A nanobody against general transcription factor IIH subunit 1

The target was a sequence from subunit 1 of general transcription factor IIH, a complex involved in transcription initiation and DNA repair.

Target sequence: GISPLPVSAMASLSEEVLLVVKKVRQKKQDGTLYLMAERIAWGPEGKDRFTVSHLYADIRCQKISPDGKSKIQLQLVLHTGESTTFHFSNESTALKDREAAKELLQQLLPKFKKKANKELEEKNRYDCWLS

The binder was a nanobody of 121 residues.

Starting sequence: QVQLQESGGGLVQAGGSLRLSCAASGRTSSIKIMGWFRQAPGTEREFVAAISRSLGITYYADSVKGRFTISIDKAKNTVYLQMNSLKPEDTAVYYCAAGTSSYYGAEYDYWGQGTQVTVSS

Predicted starting complex, target first:
Amino acid sequence: GISPLPVSAMASLSEEVLLVVKKVRQKKQDGTLYLMAERIAWGPEGKDRFTVSHLYADIRCQKISPDGKSKIQLQLVLHTGESTTFHFSNESTALKDREAAKELLQQLLPKFKKKANKELEEKNRYDCWLS
Amino acid sequence: QVQLQESGGGLVQAGGSLRLSCAASGRTSSIKIMGWFRQAPGTEREFVAAISRSLGITYYADSVKGRFTISIDKAKNTVYLQMNSLKPEDTAVYYCAAGTSSYYGAEYDYWGQGTQVTVSS
């Protein structure tokens, strides 16, 4: 499995941070979402470590919550079939925050796309309408 | 020390286009992001667009998405802003900015003198 990276270790590794989004919940914990040069990561508020970290190369696609749904969410679907869901919970900015993350991922995921079996890509194309 | 020089501003009719340029010179190796801000009289300076140097990742304010395109020529250390479908509300002084952080919301360390863009109705 992927080990969490501490926030201080991120700074010492000099990995570029491209977007920081506060008030993002993961499994009902508040925290901060980071989009960096090669990975997306999340750490709970008050801790200096990431408990979620995924290389863009490991992500097959993203999904967003439907219009009108009460929770503003973005889901990462990994090539393994596993998924991770982020809930953007800032009362005044949640939609803008989710859109910023989505748009940045739209630019980043293609840069790191792994070649995939054509049959698998065709079966999964329906589920990844924003990749 | 980094110097930024804007060019390309001017007067244009609504619906028209302009292309702004910003050339960076000096100690540019530390620059990780370049972008554009604008300020109309009586308002606060607002973010318009930015582009990261390493990955070419672009960022846009909602008010300009679909109309403006930012690009970079890394060999010339020059960033461009193509402004299409201009509206009178786009009238402002446009400032080039450069920063040592790739996060577009961070403070920018270097600023140009600005170039006036005026869109007449």

Numbering runs sequentially along each chain, not by an antibody scheme. The site combined the target's loop and strand from E16 to V20, the nearby A37, and a helix bearing E103, L104, Q107, L108 and K111. At the start, the nanobody's CDR3 lay along the loop and strand, CDR2 reached from there to the helix, and framework K65 formed a salt bridge with target E103.

Nothing was measured in the lab: every structure was predicted, and every outcome was judged from the computed interface. Each design was made from the baseline, the best design up to that point, and compared with it. All mutations are in the nanobody.

1. L55F and T58I, both in CDR2, made the design rank far worse, and the model could not place it reliably. L55 had rested against target A37, with its backbone hydrogen-bonded to K111, while T58 had bonded to target Q107 through both backbone and side chain. Phenylalanine adds bulk and isoleucine has no hydroxyl, so either could have been responsible.

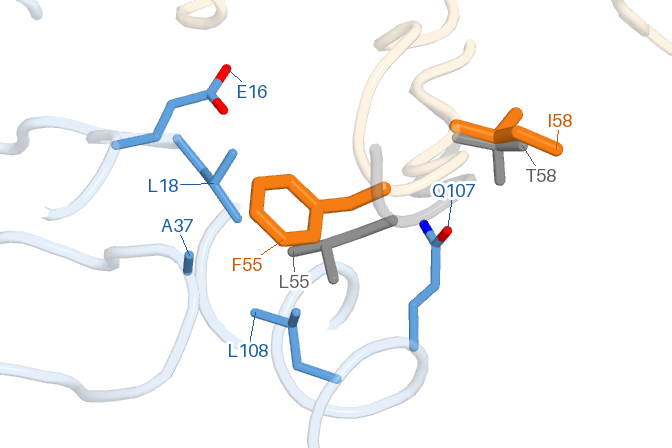
L55F and T58I near target E16, A37 and Q107, with old side chains gray, new ones orange and target residues blue. In every panel, a dashed line is a polar contact in that particular model; the text follows the consensus of the predictions, so the two can differ.

2. With S52L in CDR2 and S102P in CDR3, predicted affinity decreased sharply. S52 had made no steady contact, but S102 had hydrogen-bonded to target E16. Proline cannot donate that bond and restricts the backbone, and leucine may have been unwelcome near a carboxylate. No dependable pose emerged to distinguish these explanations.

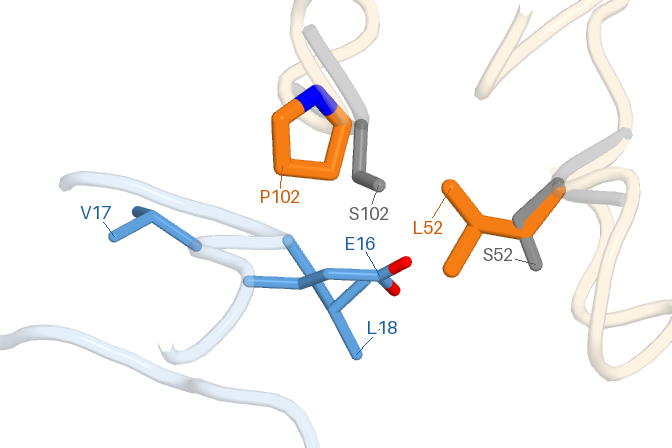
S102P and S52L, overlaid on the earlier pose, near target E16, V17 and L18.

3. S52N and S102R, at the same positions, were predicted to improve binding. N52 gained a hydrogen bond to target E16, plausibly because its amide reaches farther than serine's hydroxyl. R102 gave up the serine's bond to E16 but still lay against it, bonded to the backbone of target S14, and paired backbone to backbone with V17. These gains apparently outweighed the loss of binder Y104's contact with target L19. The pair entered the baseline together.

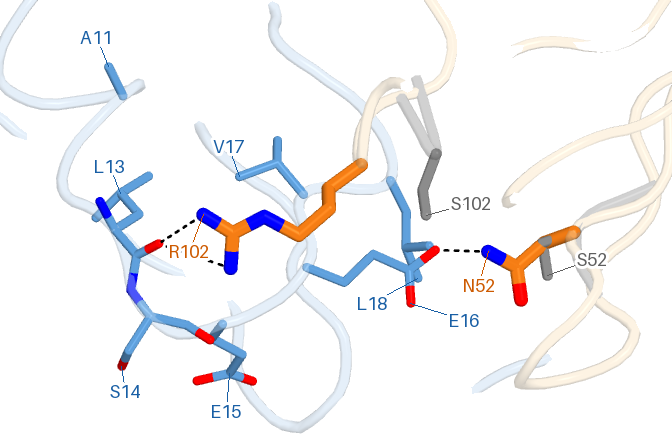
S102R and S52N beside target S14, E16 and V17.

4. R102D and Y108F, both in CDR3, left the ranking about the same, and neither was kept. D102 lost the bond to target S14 but retained the contact with E16 and the backbone pairing with V17. Position 108 had no steady contact either way, and binder I57 lost touch with target L104. Tolerance of a charge reversal suggested that, in this setting, the backbone at 102 mattered more than the side chain.

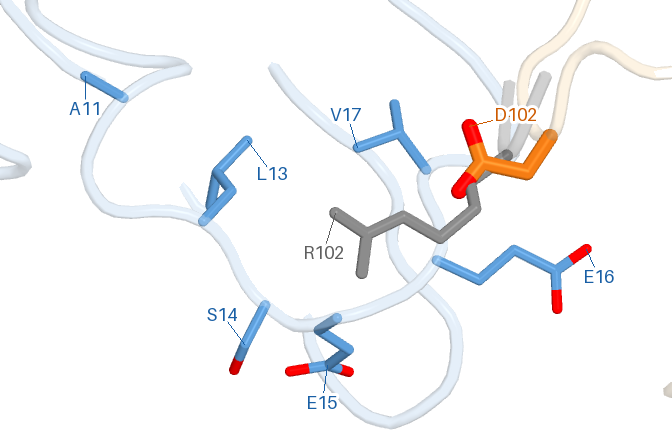
R102D beside target S14, E16 and V17.

5. Predicted affinity increased with Y103P and A106L in CDR3, and both were carried forward. Y103 had lain against target V17 and paired with its backbone, whereas P103 only grazed it. Neither alanine nor leucine at 106 made a steady contact, and binder R102 now merely brushed V17. The contacts did not explain the gain.

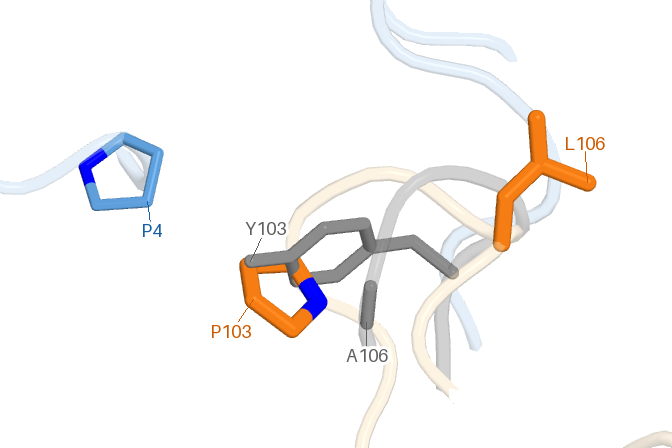
Y103P and A106L near target P4, with the old binder overlaid on the new pose.

6. Y59W in CDR2, together with R102D, ranked far worse, and the pose shifted. Y59 had touched target L104 while hydrogen-bonding to the backbone of L18, linking helix and strand. Tryptophan kept only the L104 contact, and D102 had no steady partner. Losing the tyrosine hydroxyl was a plausible cause, though aspartate may also have been less acceptable in the remodelled CDR3.

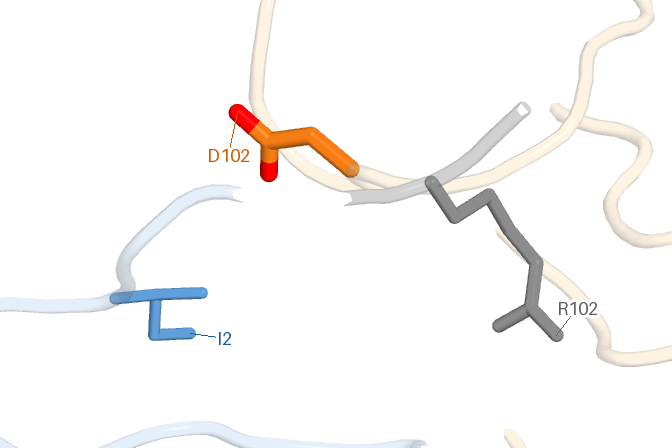
R102D near target I2, with the old binder overlaid on the new pose.

7. Combining I33Y in CDR1 with R102D was predicted to impair binding severely. I33 had made no steady contact, while Y33 hydrogen-bonded to the backbone of target V17. However, the pose moved and D102 lost the arginine's slight contact with V17. The large ring may have gained its bond only by displacing the binder.

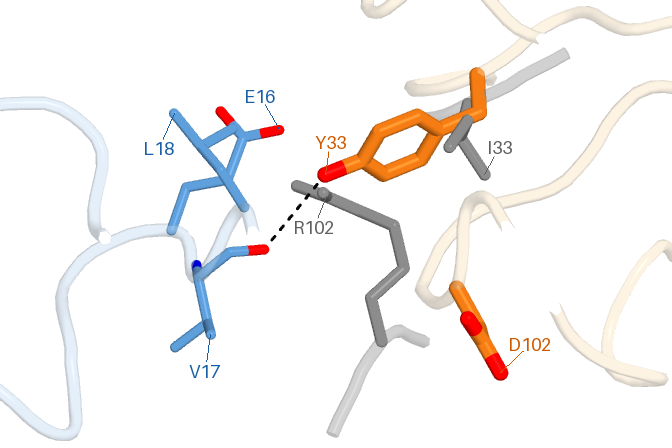
R102D and I33Y near target E16, V17 and L18.

8. N52L in CDR2 and R102P in CDR3 brought a large decrease in predicted affinity, leaving the binder's placement uncertain. N52 had hydrogen-bonded to target E16 and touched L18, and leucine cannot supply that bond. Proline replaced an arginine that was only lightly engaged, but may have distorted the loop. As in design 2, the two effects could not be separated.

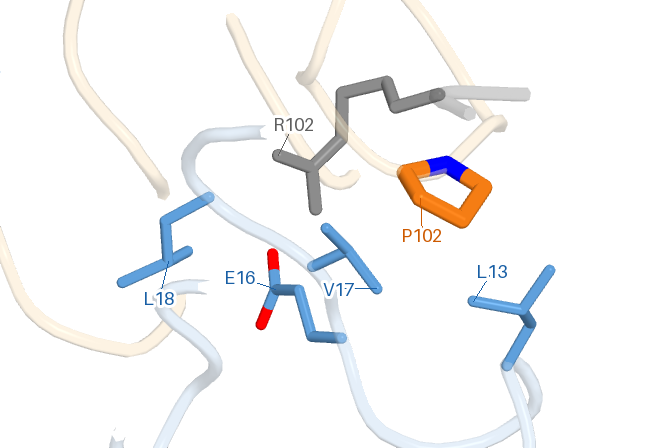
R102P near target L13, E16, V17 and L18.

9. The design with L55R in CDR2 and Y104P in CDR3 ranked far worse and had no trustworthy pose. L55 had contacted target A37 and K111, and Y104 had leaned on target V20. Arginine would bring positive charge near a lysine, while proline removes both an aromatic ring and a backbone NH. Either change could have unsettled the interface.

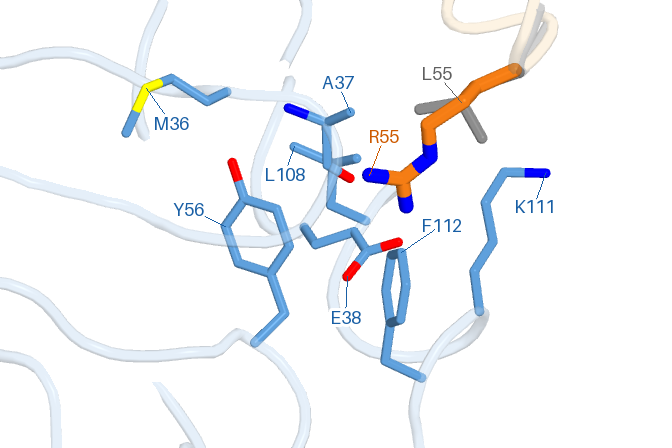
L55R, overlaid on the earlier pose, near target A37, L108 and K111.

10. I33Y alone was predicted to impair binding. Where isoleucine had no steady partner, tyrosine hydrogen-bonded to target E16 and the backbone of V17, but the pose shifted again. New bonds evidently did not compensate for the rearrangement. The loss was smaller than in design 7, suggesting that R102D had added to the damage there.

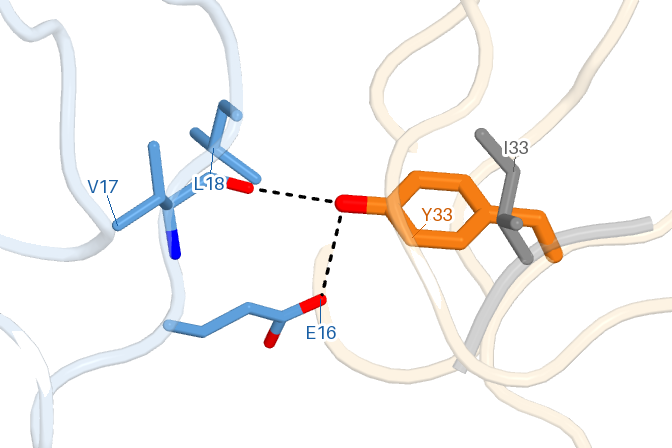
I33Y beside target E16, V17 and L18.

11. For I57F and Y59P in CDR2, predicted affinity fell steeply, and the model settled on no convincing complex. I57 had nestled among target L104, Q107, L108 and K111, where a rigid ring might not fit. Proline at 59 removed the side chain that had reached target L18 and L104, and could also have disturbed the binder's own strand.

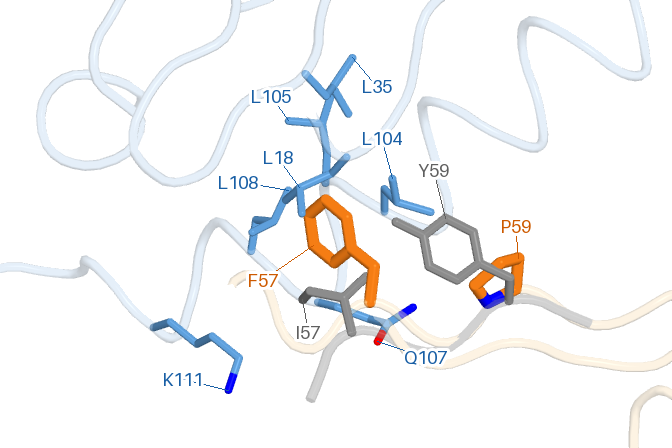
I57F and Y59P, overlaid on the earlier pose, near target L18, L104 and L108.

12. T58A, a single CDR2 mutation, ranked worse. Alanine kept the backbone hydrogen bond to target Q107 but lost the side-chain bond, and new contacts from binder Y104 to target V17 and L18 did not make up for it. This was fairly direct evidence that the threonine hydroxyl contributed to predicted binding.

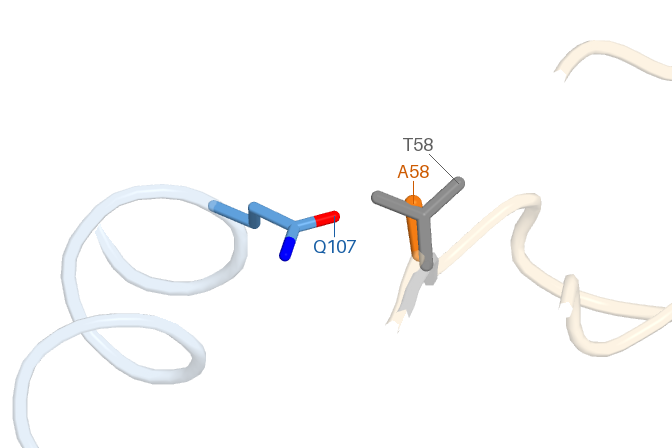
T58A beside target Q107.

13. I57L and Y59K in CDR2 were predicted to impair binding greatly. L57 kept the isoleucine's helix contacts and added target L18, but K59 held neither of the tyrosine's partners. The pose shifted and binder N52 lost its bond to target E16, although CDR3 gained contacts with target E16, L18 and L104. The missing tyrosine seemed the likelier cause, but it was not tested alone.

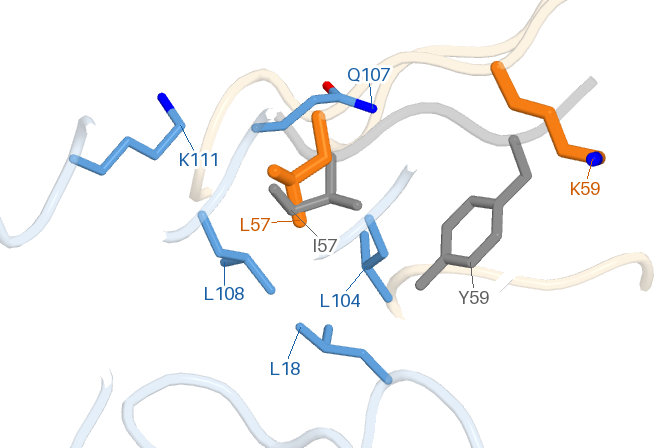
I57L and Y59K near target L18, L104, Q107 and L108.

14. With I57M and Y59W in CDR2, the design ranked far worse and could not be positioned with confidence. Methionine is more flexible than the isoleucine that had fitted against the target helix, and tryptophan lacks the hydroxyl that had reached the backbone of target L18. As in design 6, a larger aromatic at 59 seemed a poor stand-in for tyrosine.

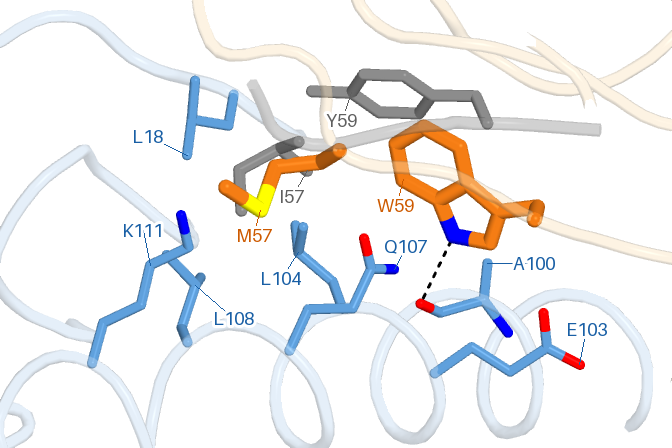
I57M and Y59W near target L18, L104 and L108.

15. P103V in CDR3 increased predicted affinity and became the baseline. Valine sat against target V17, which proline had only skimmed. On either side, binder R102 and Y104 formed backbone hydrogen bonds with V17, and R102 also bonded to the backbone of target E15. Valine favors an extended chain, which probably helped CDR3 align with this stretch of the target.

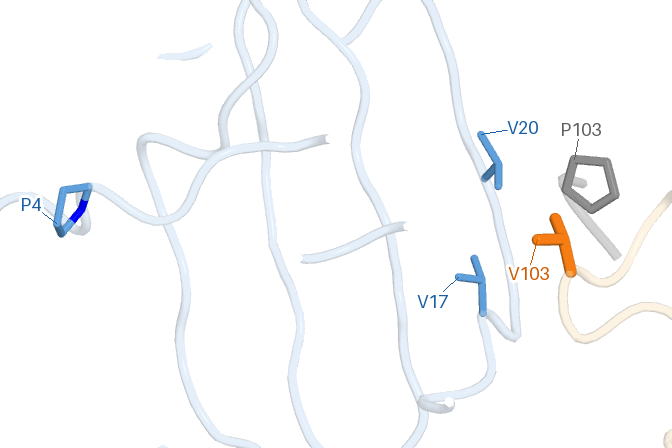
P103V near target P4, V17 and V20.

16. L55K and G56T in CDR2 lowered predicted affinity sharply, with no reliable pose. Lysine replaced the leucine against target A37 and would put a like charge near target K111. G56 had only lightly touched target Q107, but glycine may allow a turn that threonine resists. The two contributions remained unresolved.

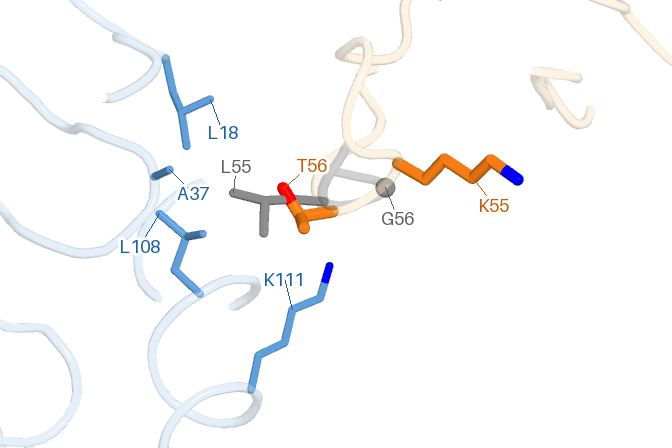
L55K and G56T near target A37, L108 and K111.

The best design overall was design 15, which carried S52N, S102R, Y103V and A106L relative to the start. It ranked far better than the starting nanobody, and its interface was predicted with confidence.

Final sequence: QVQLQESGGGLVQAGGSLRLSCAASGRTSSIKIMGWFRQAPGTEREFVAAINRSLGITYYADSVKGRFTISIDKAKNTVYLQMNSLKPEDTAVYYCAAGTSRVYGLEYDYWGQGTQVTVSS

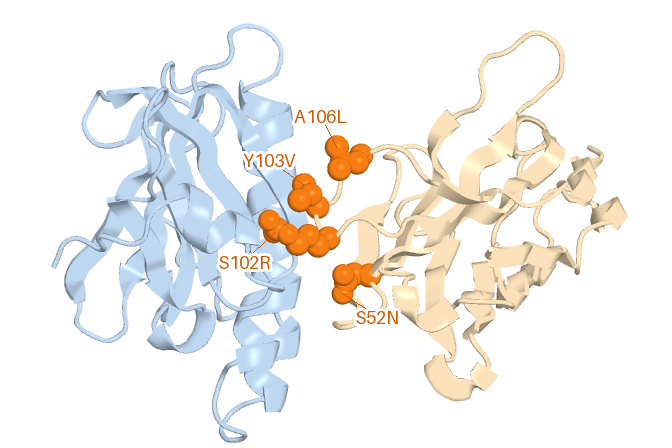
The final complex, with the target pale blue, the binder pale orange and side chains that differ from the start shown as orange spheres.

The predictions favored a binder whose CDR2 spanned the target's helix and strand. That meant leucine at 55 against target A37, isoleucine at 57 against L104 and L108, a threonine hydroxyl at 58 for Q107, and tyrosine at 59 reaching the backbone of L18. Only T58 among these was tested alone. Around target E16, the favored arrangement used the small hydrogen-bond donors N52 and S54, while binder K65, never varied, paired with target E103. In CDR3, the predictions favored a compact hydrophobic valine at 103, flanked by R102 and Y104 bonding to the backbone of target V17.

They disfavored tyrosine at 33 and loss of the hydroxyl at 58. On the weaker evidence of paired mutations, they also argued against replacing Y59, against an aromatic or positive residue at 55, leucine at 52, and proline at 102 or 104. Extra contacts that came with a shifted pose did not improve predicted binding.